# Substitutions in a minibinder against 291_t:CDS:1

The target is 291_t:CDS:1, from Gigasporaceae.

Target sequence: MSSKNNDGFAIIQENPCPSQNSLQKEIDALFAVVYDLLKTLPIDLKLSVEEILAPREQNTEKQPRPQNRFILYRKAYIAHAKEEDPDRTRSMSIDEISKEAAQNWETLPRQAKQFFTILAEIADKRHKQLYPDYIYRPQKKETNEEFGEYIDYSECS

Starting binder sequence: SNRHRRIARLQREKKDTIKEIGKKQEELREAERRGSPAAARIQREIDELYDRAFSLIKQIIRLL

Backbone model:
């Protein structure tokens, strides 16, 4: 409860919310769940779990934002679209493909939506490991991060 | 410890739920192959099992 927030990384609270060790245990448990759910996933993925979870290109001005479930799904959507029709996908703008991904998200089976929600939990916890001092800063004109049903990065509760 | 015992119980329930999902998905494929109207009911059962698995996972994570 004291505000001995000196600096450095991983210094959080005296009373730990997640320590680095605790975060790793949670991440390991979430991965086990993800691989169990993959066995029953009702959609075809063209990327591996680690390819979907791979960090975005780093923002040179600051620590990158954690990837939410839509960002993760959009990666999978783009990979699928490239396999289906590479010429069409190459001609699409980021805005167009994001709108398409958002529309397709609405029609996904519930199991698929939950799968990406769990992937987002992994992404959030990995981000906290790497950037324990991260403070969310909305970027101006960051392209279409969310679609209407936005989920806050801190949906860990 | 009590916390570890709770986590272990939740992990077992989660694992059992995921196994049941797999079994129901086999039943769903069979119902779809036959054109059976039971397919819609089986799909709803699968949805409920996923909701339960997700709830269990959230509980486990909050206890870790």
């Amino acid at each position: 409860m004291s505000s001995k927030n000196n600096d450095g990384f991983a210094i959080i609270q005296e009373n730990p919310c997640p320590s680095q060790n605790s975060l790793q245990k949670e991440i390991d448990a979430l991965f086990a769940v993800v691989y169990d759910l993959l066995k029953t996933l009702p959609i075809d993925l063209k990327l591996s779990v680690e390819e979907i979870l791979a960090p975005r290109e780093q923002n040179t001005e600051k620590q990158p934002r954690p990837q939410n479930r839509f960002i993760l799904y959009r990666k999978a959507y783009i990979a699928h679209a490239k396999e289906e029709d590479p010429d069409r996908t190459r001609s699409m703008s980021i805005d167009e493909i994001s709108k398409e991904a958002a529309q397709n998200w609405e029609t996904l089976p519930r199991q698929a939506k939950q799968f990406f929600t769990i992937l987002a939990e992994i992404a959030d916890k990995r981000h906290k490991q790497l950037y324990p001092d991260y403070i969310y800063r909305p970027q101006k004109k960051e392209t279409n991060e969310e679609f209407g049903e936005y989920i806050d990065y801190s949906e860990c509760s | 410890s009590n916390r570890h015992r709770r986590i272990a119980r939740l992990q077992r329930e989660k694992k059992d739920t995921i196994k049941e999902i797999g079994k129901k998905q086999e039943e769903l494929r069979e119902a779809e192959r036959r054109g059976s109207p039971a397919a819609a009911r089986i799909q709803r059962e699968i949805d409920e099992l996923y909701d339960r698995a997700f709830s269990l996972i959230k509980q486990i994570i909050r206890l870790l």

All structures and outcomes described here reflect a computational model's view of the interface, and none is a laboratory measurement.

## Step 1: I18→V/I46→M/Y50→Q

I18→V/I46→M/Y50→Q yields a binder predicted to grip the target less firmly than the starting design. The substitutions shorten a side chain in the binder's first helix and, in its second, introduce a flexible methionine and remove an aromatic ring. Neither binder can be placed reliably on the target, so contacts cannot explain the decline. The starting sequence remains the working design.

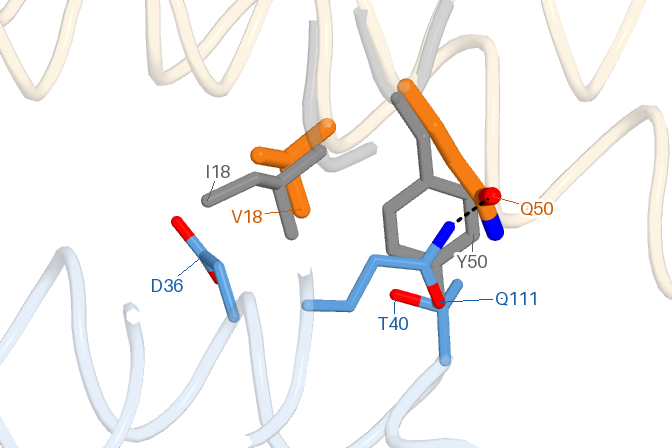
Y50→Q and I18→V with target D36, T40 and Q111, the old binder laid onto the new pose; in the close-ups, old side chains are gray, new ones orange and target residues blue. Throughout, dashed lines are the polar contacts of just the one model drawn; the text goes by what most predictions agree on, which may be fewer bonds.

## Step 2: K15→R

Once K15→R is introduced, the binder is predicted to be neither tighter nor weaker. This first-helix position keeps its positive charge, and the binding mode stays uncertain. The substitution is not kept.

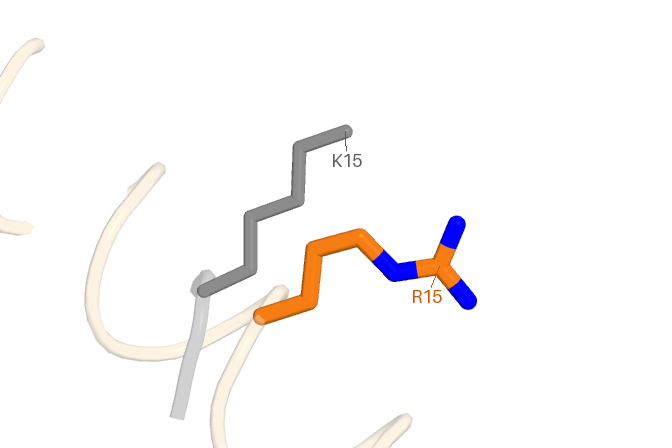
K15→R, with no target residue near enough to draw.

## Step 3: G22→R

For G22→R, the computed call is no difference. Arginine generally suits a helix better than glycine does, but placing it in the first helix brings no defined interface. Glycine stays.

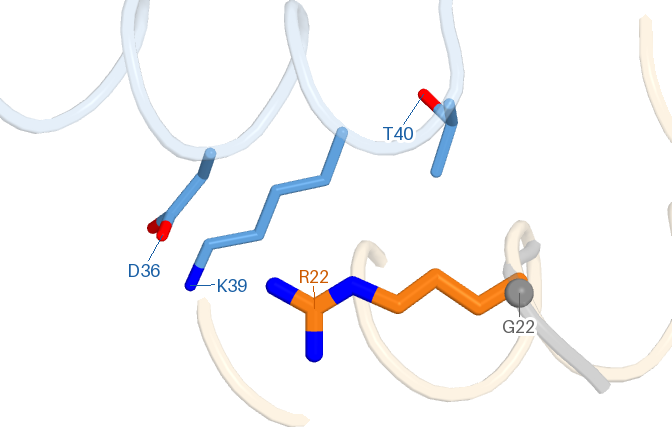
G22→R with target D36, K39 and T40.

## Step 4: H4→S

When H4→S is introduced into the working design, predicted binding is essentially unchanged. A smaller polar residue near the binder's N-terminus leaves its placement unresolved, and histidine is retained.

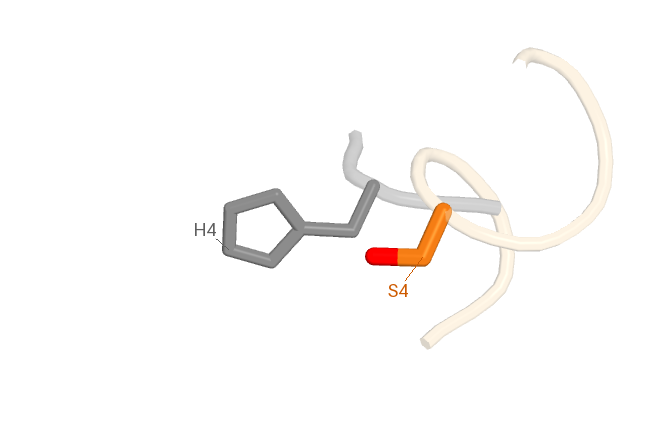
H4→S, with no target residue in range.

## Step 5: K58→Q

K58→Q yields a binder expected to hold the target about as firmly as the working design. It removes a positive charge from the second helix, with no trustworthy contacts to compare before or after, and is not adopted.

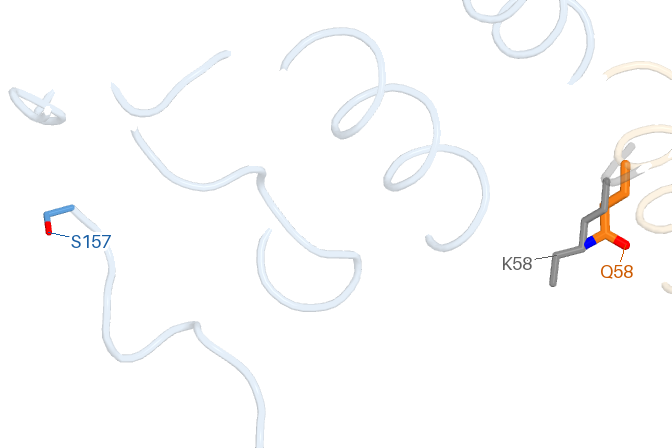
K58→Q with target S157.

## Step 6: S1→N/R52→K/R62→K

With S1→N/R52→K/R62→K in place, modelled binding is neither tighter nor weaker. The N-terminal residue stays polar and both second-helix positions stay basic. The binder still has no dependable orientation, and the starting sequence stands.

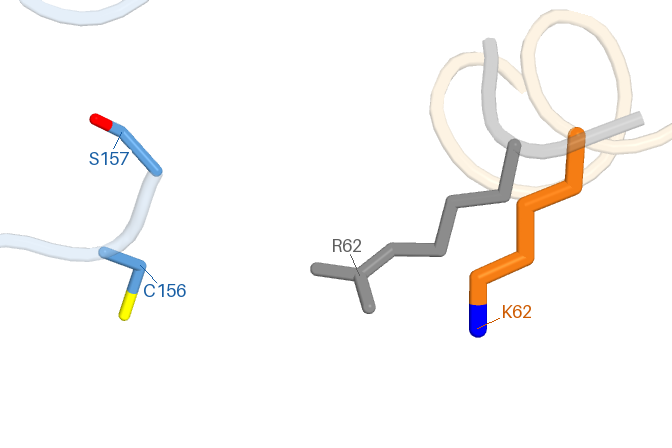
R62→K with target C156 and S157.

## Step 7: D47→E

The predicted verdict on D47→E is much better. The binder now takes a defined position, with E47 in its second helix lying against target R110 and forming a salt bridge to it. Glutamate is one methylene longer than aspartate, which plausibly helps it reach the arginine in this sequence.

Elsewhere, binder D51 also pairs with target R110, while binder Y50 rests on target L37 and Q111. This variant becomes the working design.

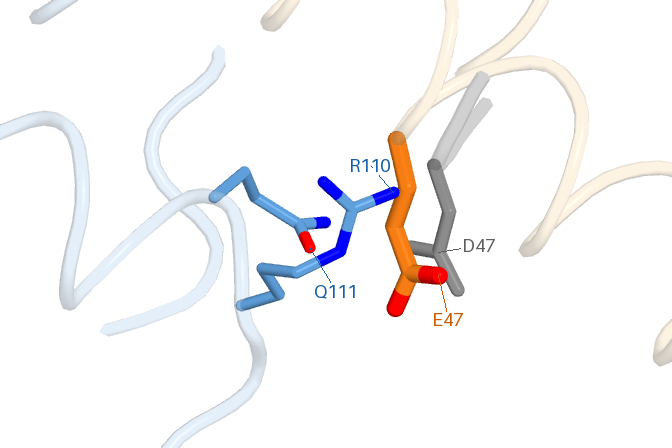
D47→E with target R110 and Q111.

## Step 8: K14→E/I46→V/I61→V

When K14→E/I46→V/I61→V enters the working design, predicted binding is weakened. In the binder's first helix, E14 touches target V33 as lysine did, but brings a negative charge close to target D36. In the second helix, V46 still only grazes target Q111, and V61 keeps the contacts with target E26 and L30.

Repulsion from the aspartate is a reasonable suspect, although the smaller valines may also contribute. The set is discarded.

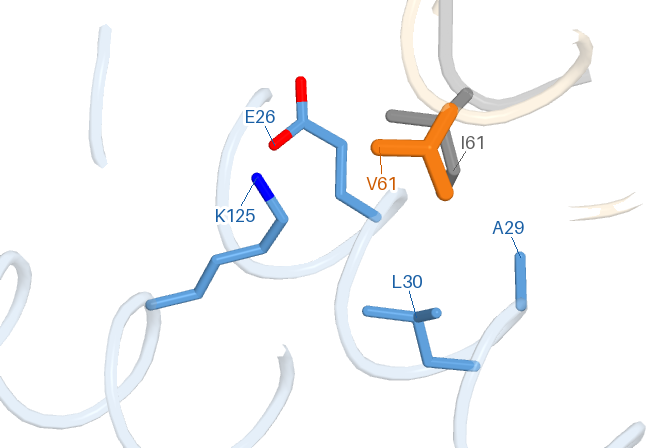
I61→V with target E26, A29, L30 and K125.

## Step 9: E47→D/D51→Q/I61→V

E47→D/D51→Q/I61→V gives a binder predicted to grip far less firmly than the working design, and its placement becomes uncertain. Previously, binder E47 and D51 both formed salt bridges with target R110, and D51 hydrogen-bonded to target Q114. Shortening one acid and neutralizing the other probably undermines this pairing, though the effect cannot be separated from trimming binder I61 beside target L30. None is kept.

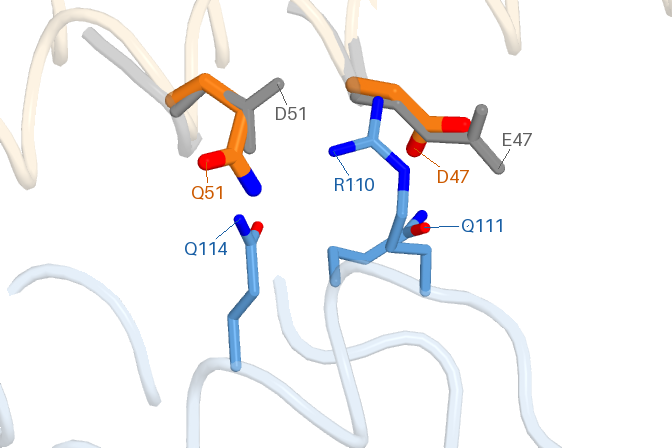
E47→D and D51→Q with target R110, Q111 and Q114, the variant laid onto the earlier design's pose.

## Step 10: I61→Y

Once I61→Y is introduced, the binder is expected to be much weaker. Isoleucine, near the end of the second helix, sits against target E26 and L30; with tyrosine there, no reliable complex emerges. The site may lack room for a large, rigid ring with a polar tip. Isoleucine is retained.

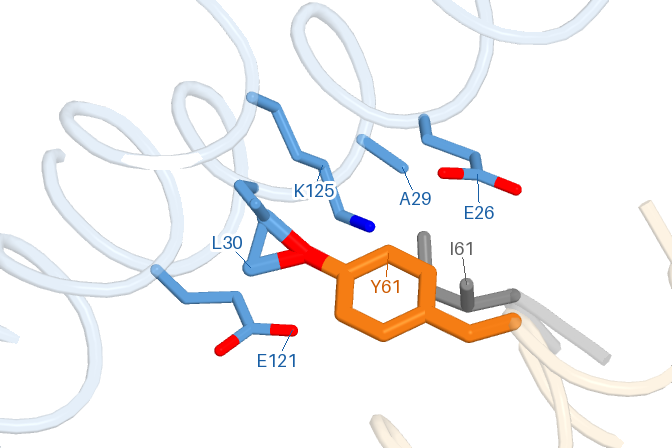
I61→Y with target E26, A29, L30, E121 and K125.

## Step 11: I18→L/I21→L/I61→V

For I18→L/I21→L/I61→V, the computed call is much worse. In the working design, binder I18 contacts target D36, I21 contacts target T40, and I61 contacts target E26 and L30. The variant has no settled binding mode. All the replacements remain hydrophobic, suggesting that shape matters, but no single one can be blamed. The isoleucines stay.

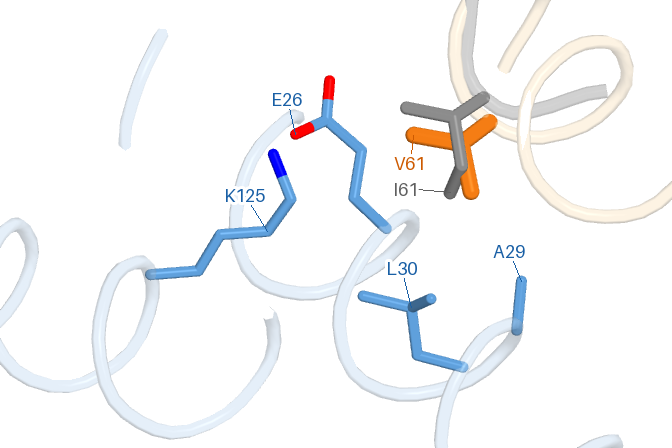
I61→V with target E26, A29, L30 and K125, the variant laid onto the earlier design's pose.

## Step 12: K15→R

When K15→R is tested again, now alongside E47, predicted binding is essentially unchanged. Neither lysine nor arginine makes a persistent contact with the target, which fits the indifferent result. Lysine stays.

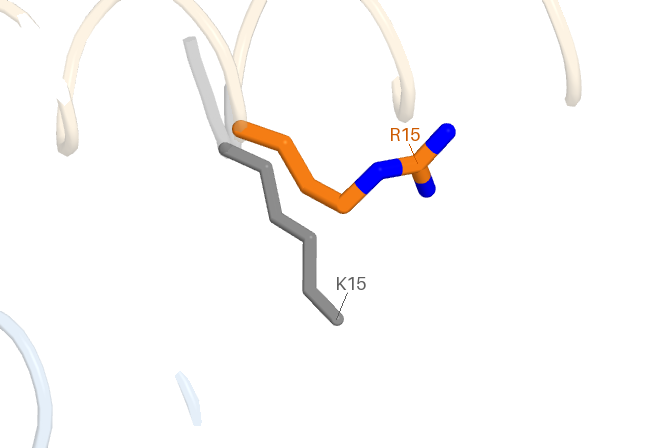
K15→R, with no target residue close enough to show.

## Step 13: I21→L

I21→L yields a binder predicted to grip about as firmly as the working design. Isoleucine rests on target T40, whereas leucine only brushes target L37 and T40, and binder Y50 loses its hydrogen bond to T40. These losses appear to cost little, so the decline in step 11 probably involves the other substitutions or their combination. Leucine is not adopted.

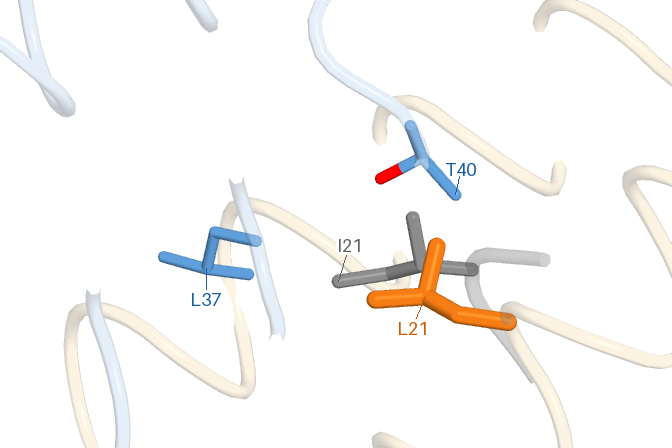
I21→L with target L37 and T40.

## Step 14: H4→S/E47→D/Y50→T

With H4→S/E47→D/Y50→T, the modelled binder becomes much weaker. Binder position 4 has no lasting target contact in either form. D47 still touches target R110 but lacks the salt bridge. Binder Y50 had covered target L37 and Q111 and hydrogen-bonded to target T40 and the L37 backbone; the small T50 instead contacts target R110, Q111 and Q114.

Binder K14 trades its contact with target V33 for a salt bridge to D36, and binder I46 settles against target Q111, while binder I57 leaves target A29. Losing the ring that spanned two target helices, together with the salt bridge at position 47, may outweigh the gains. The working design is unchanged.

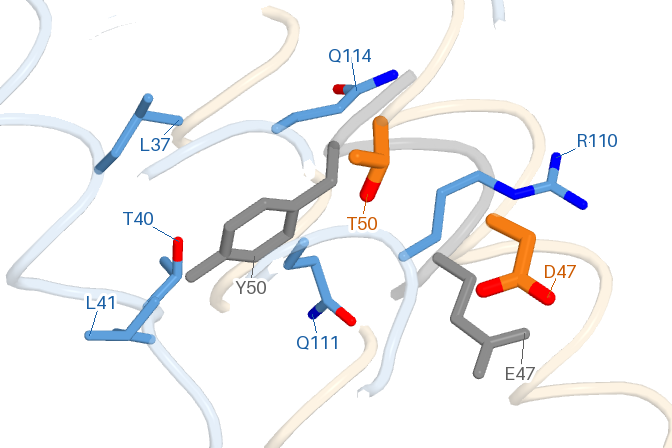
Y50→T and E47→D with target L37, T40, L41, R110, Q111 and Q114.

## Step 15: Q11→V

The predicted verdict on Q11→V is better. Neither residue at this first-helix position contacts the target consistently, but the binder shifts. Binder K14 exchanges its packing against target V33 for a hydrogen bond to that residue's backbone and a salt bridge with target D36, and binder I18 gains contact with target L37. Hydrogen bonds from binder Y50 to the target L37 backbone and from binder D51 to target Q114 disappear.

The benefit seems indirect, and the contacts do not show why valine causes the shift. V11 joins the working design.

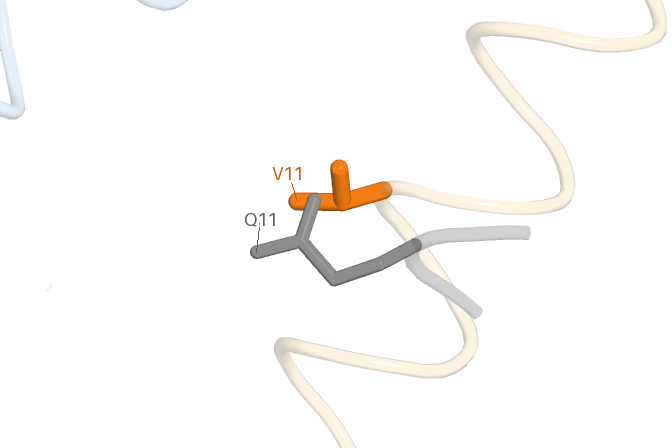
Q11→V, with no target residue near enough to draw.

## Step 16: K15→N/I61→L/L64→E

When K15→N/I61→L/L64→E is introduced, predicted binding is greatly weakened. Before the change, binder K15 skims target D36, I61 lies against target L30 and I122 with a backbone hydrogen bond to K125, and the terminal L64 covers target A29 and L30.

The variant docks differently: N15 hydrogen-bonds to target K125, L61 meets target R69, and E64 makes only glancing contact with target N144. A carboxylate is a poor match for the nonpolar patch that L64 occupied, which could explain the move, although the other substitutions may share responsibility. The set is dropped.

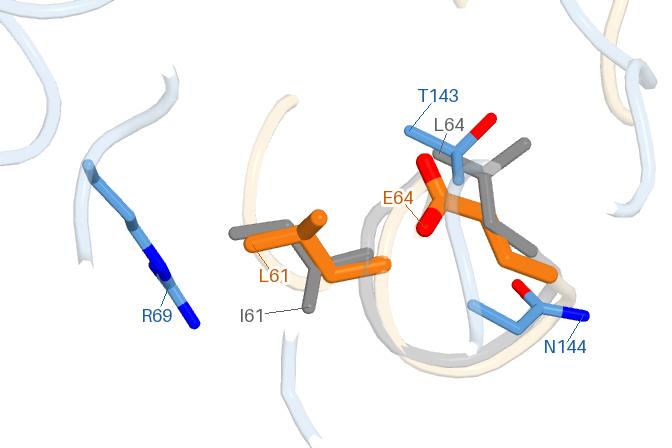
I61→L and L64→E with target R69, T143 and N144, the old binder laid onto the new pose.

## Step 17: E47→D/Y50→F/K58→S

E47→D/Y50→F/K58→S yields a binder predicted to grip more firmly than the working design. All three sit in the second helix. D47 gives up the salt bridge to target R110 but keeps a hydrogen bond to target Q111. F50 preserves the ring's contacts with target L37, T40 and Q111, while losing contact with L41 and the hydrogen bonds to T40. Where K58 lay along target I118 and E121, S58 hydrogen-bonds to E121.

Binder Q25 now rests on target T40, and binder D51 regains its hydrogen bond to target Q114. Binder I57 loses contact with target L37, and binder I61 its backbone bond to target K125.

No substitution can be credited individually. The result does show that E47 is dispensable in this background, perhaps because D51 still pairs with target R110 and position 50 remains aromatic. All three are carried forward.

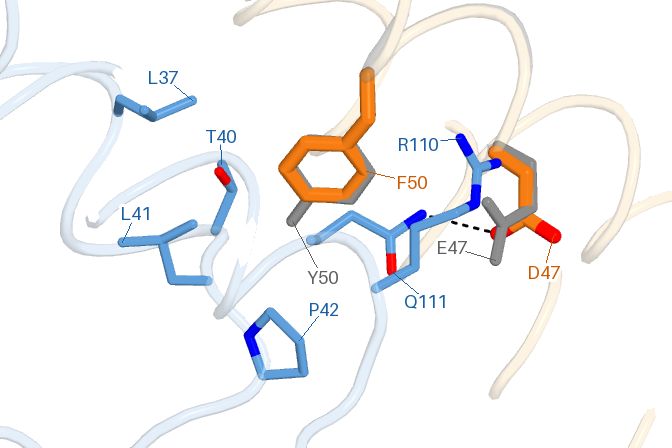
Y50→F and E47→D with target L37, T40, L41, P42, R110 and Q111.

## Step 18: F54→Y

Once F54→Y is introduced, the binder is predicted to be far weaker and can no longer be placed reliably. F54, in the second helix, nestles among target L37, Q111, Q114, F115 and I118. The added hydroxyl probably crowds this largely nonpolar pocket or is buried without a hydrogen-bonding partner. Phenylalanine is retained.

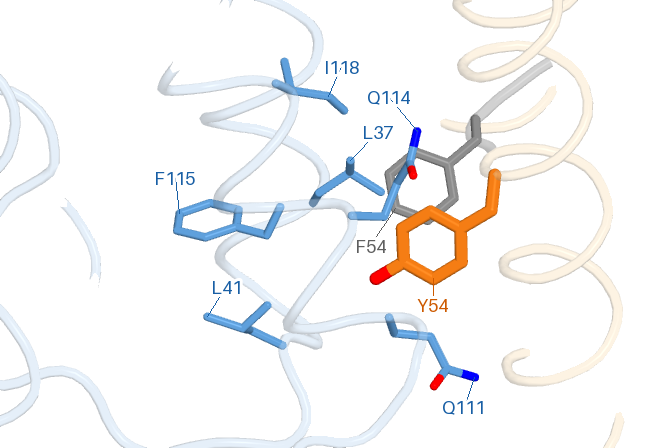
F54→Y with target L37, L41, Q111, Q114, F115 and I118.

## The final design

The best design overall is that of step 17, which is predicted to bind far better than the start and has a confidently modelled interface. Its net changes are Q11→V/Y50→F/K58→S, since position 47 has returned to aspartate.

Final binder sequence: SNRHRRIARLVREKKDTIKEIGKKQEELREAERRGSPAAARIQREIDELFDRAFSLISQIIRLL

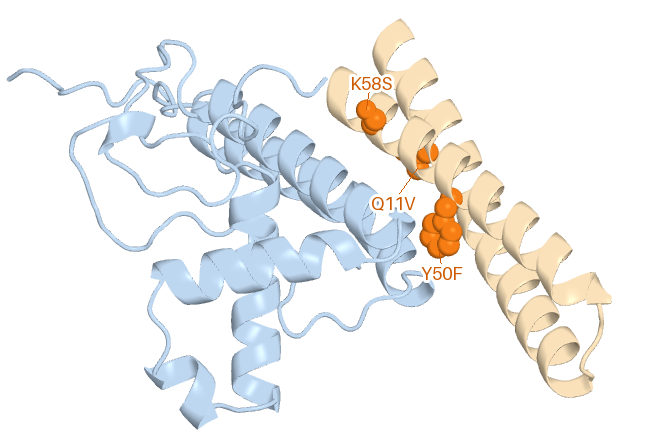
The whole final complex, with the target pale blue, the binder pale orange and side chains that differ from the start as orange spheres.

## What the predictions favor at this target

The predictions favor a binder that lays hydrophobic side chains across two helical stretches of the target, A29 to T40 and R110 to K125. At the center, binder position 54 calls for phenylalanine against target L37, F115 and I118. Position 50 appears to suit an aromatic ring over target L37, T40 and Q111, with no need for a hydroxyl.

Aliphatic side chains extend this surface. Binder I57 and I60 meet target V33, I61 meets target E121 and I122, and L64 covers target A29 and L30. From the first helix, binder I18 lies on target D36 and L37, and I21, where leucine is tolerated, on target T40.

Around this core, the models favor complementary polar groups: a lysine at binder position 14 for target D36, and an acid at 51 for target R110 and Q114. Binder D47, S58 and Q25 hydrogen-bond to target Q111, E121 and the T40 backbone, respectively, and the binder R62 backbone bonds to target K125. The preferred acid at 47 depends on the surrounding sequence, and valine at 11 helps without steady target contact.

The clearest substitutions to avoid are tyrosines at binder positions 54 and 61, each of which sharply lowers predicted binding on its own. Acids at 14 or 64, small or polar residues at 50, and loss of the charge at 51 also look unfavorable, although these were tested only in combination with other changes.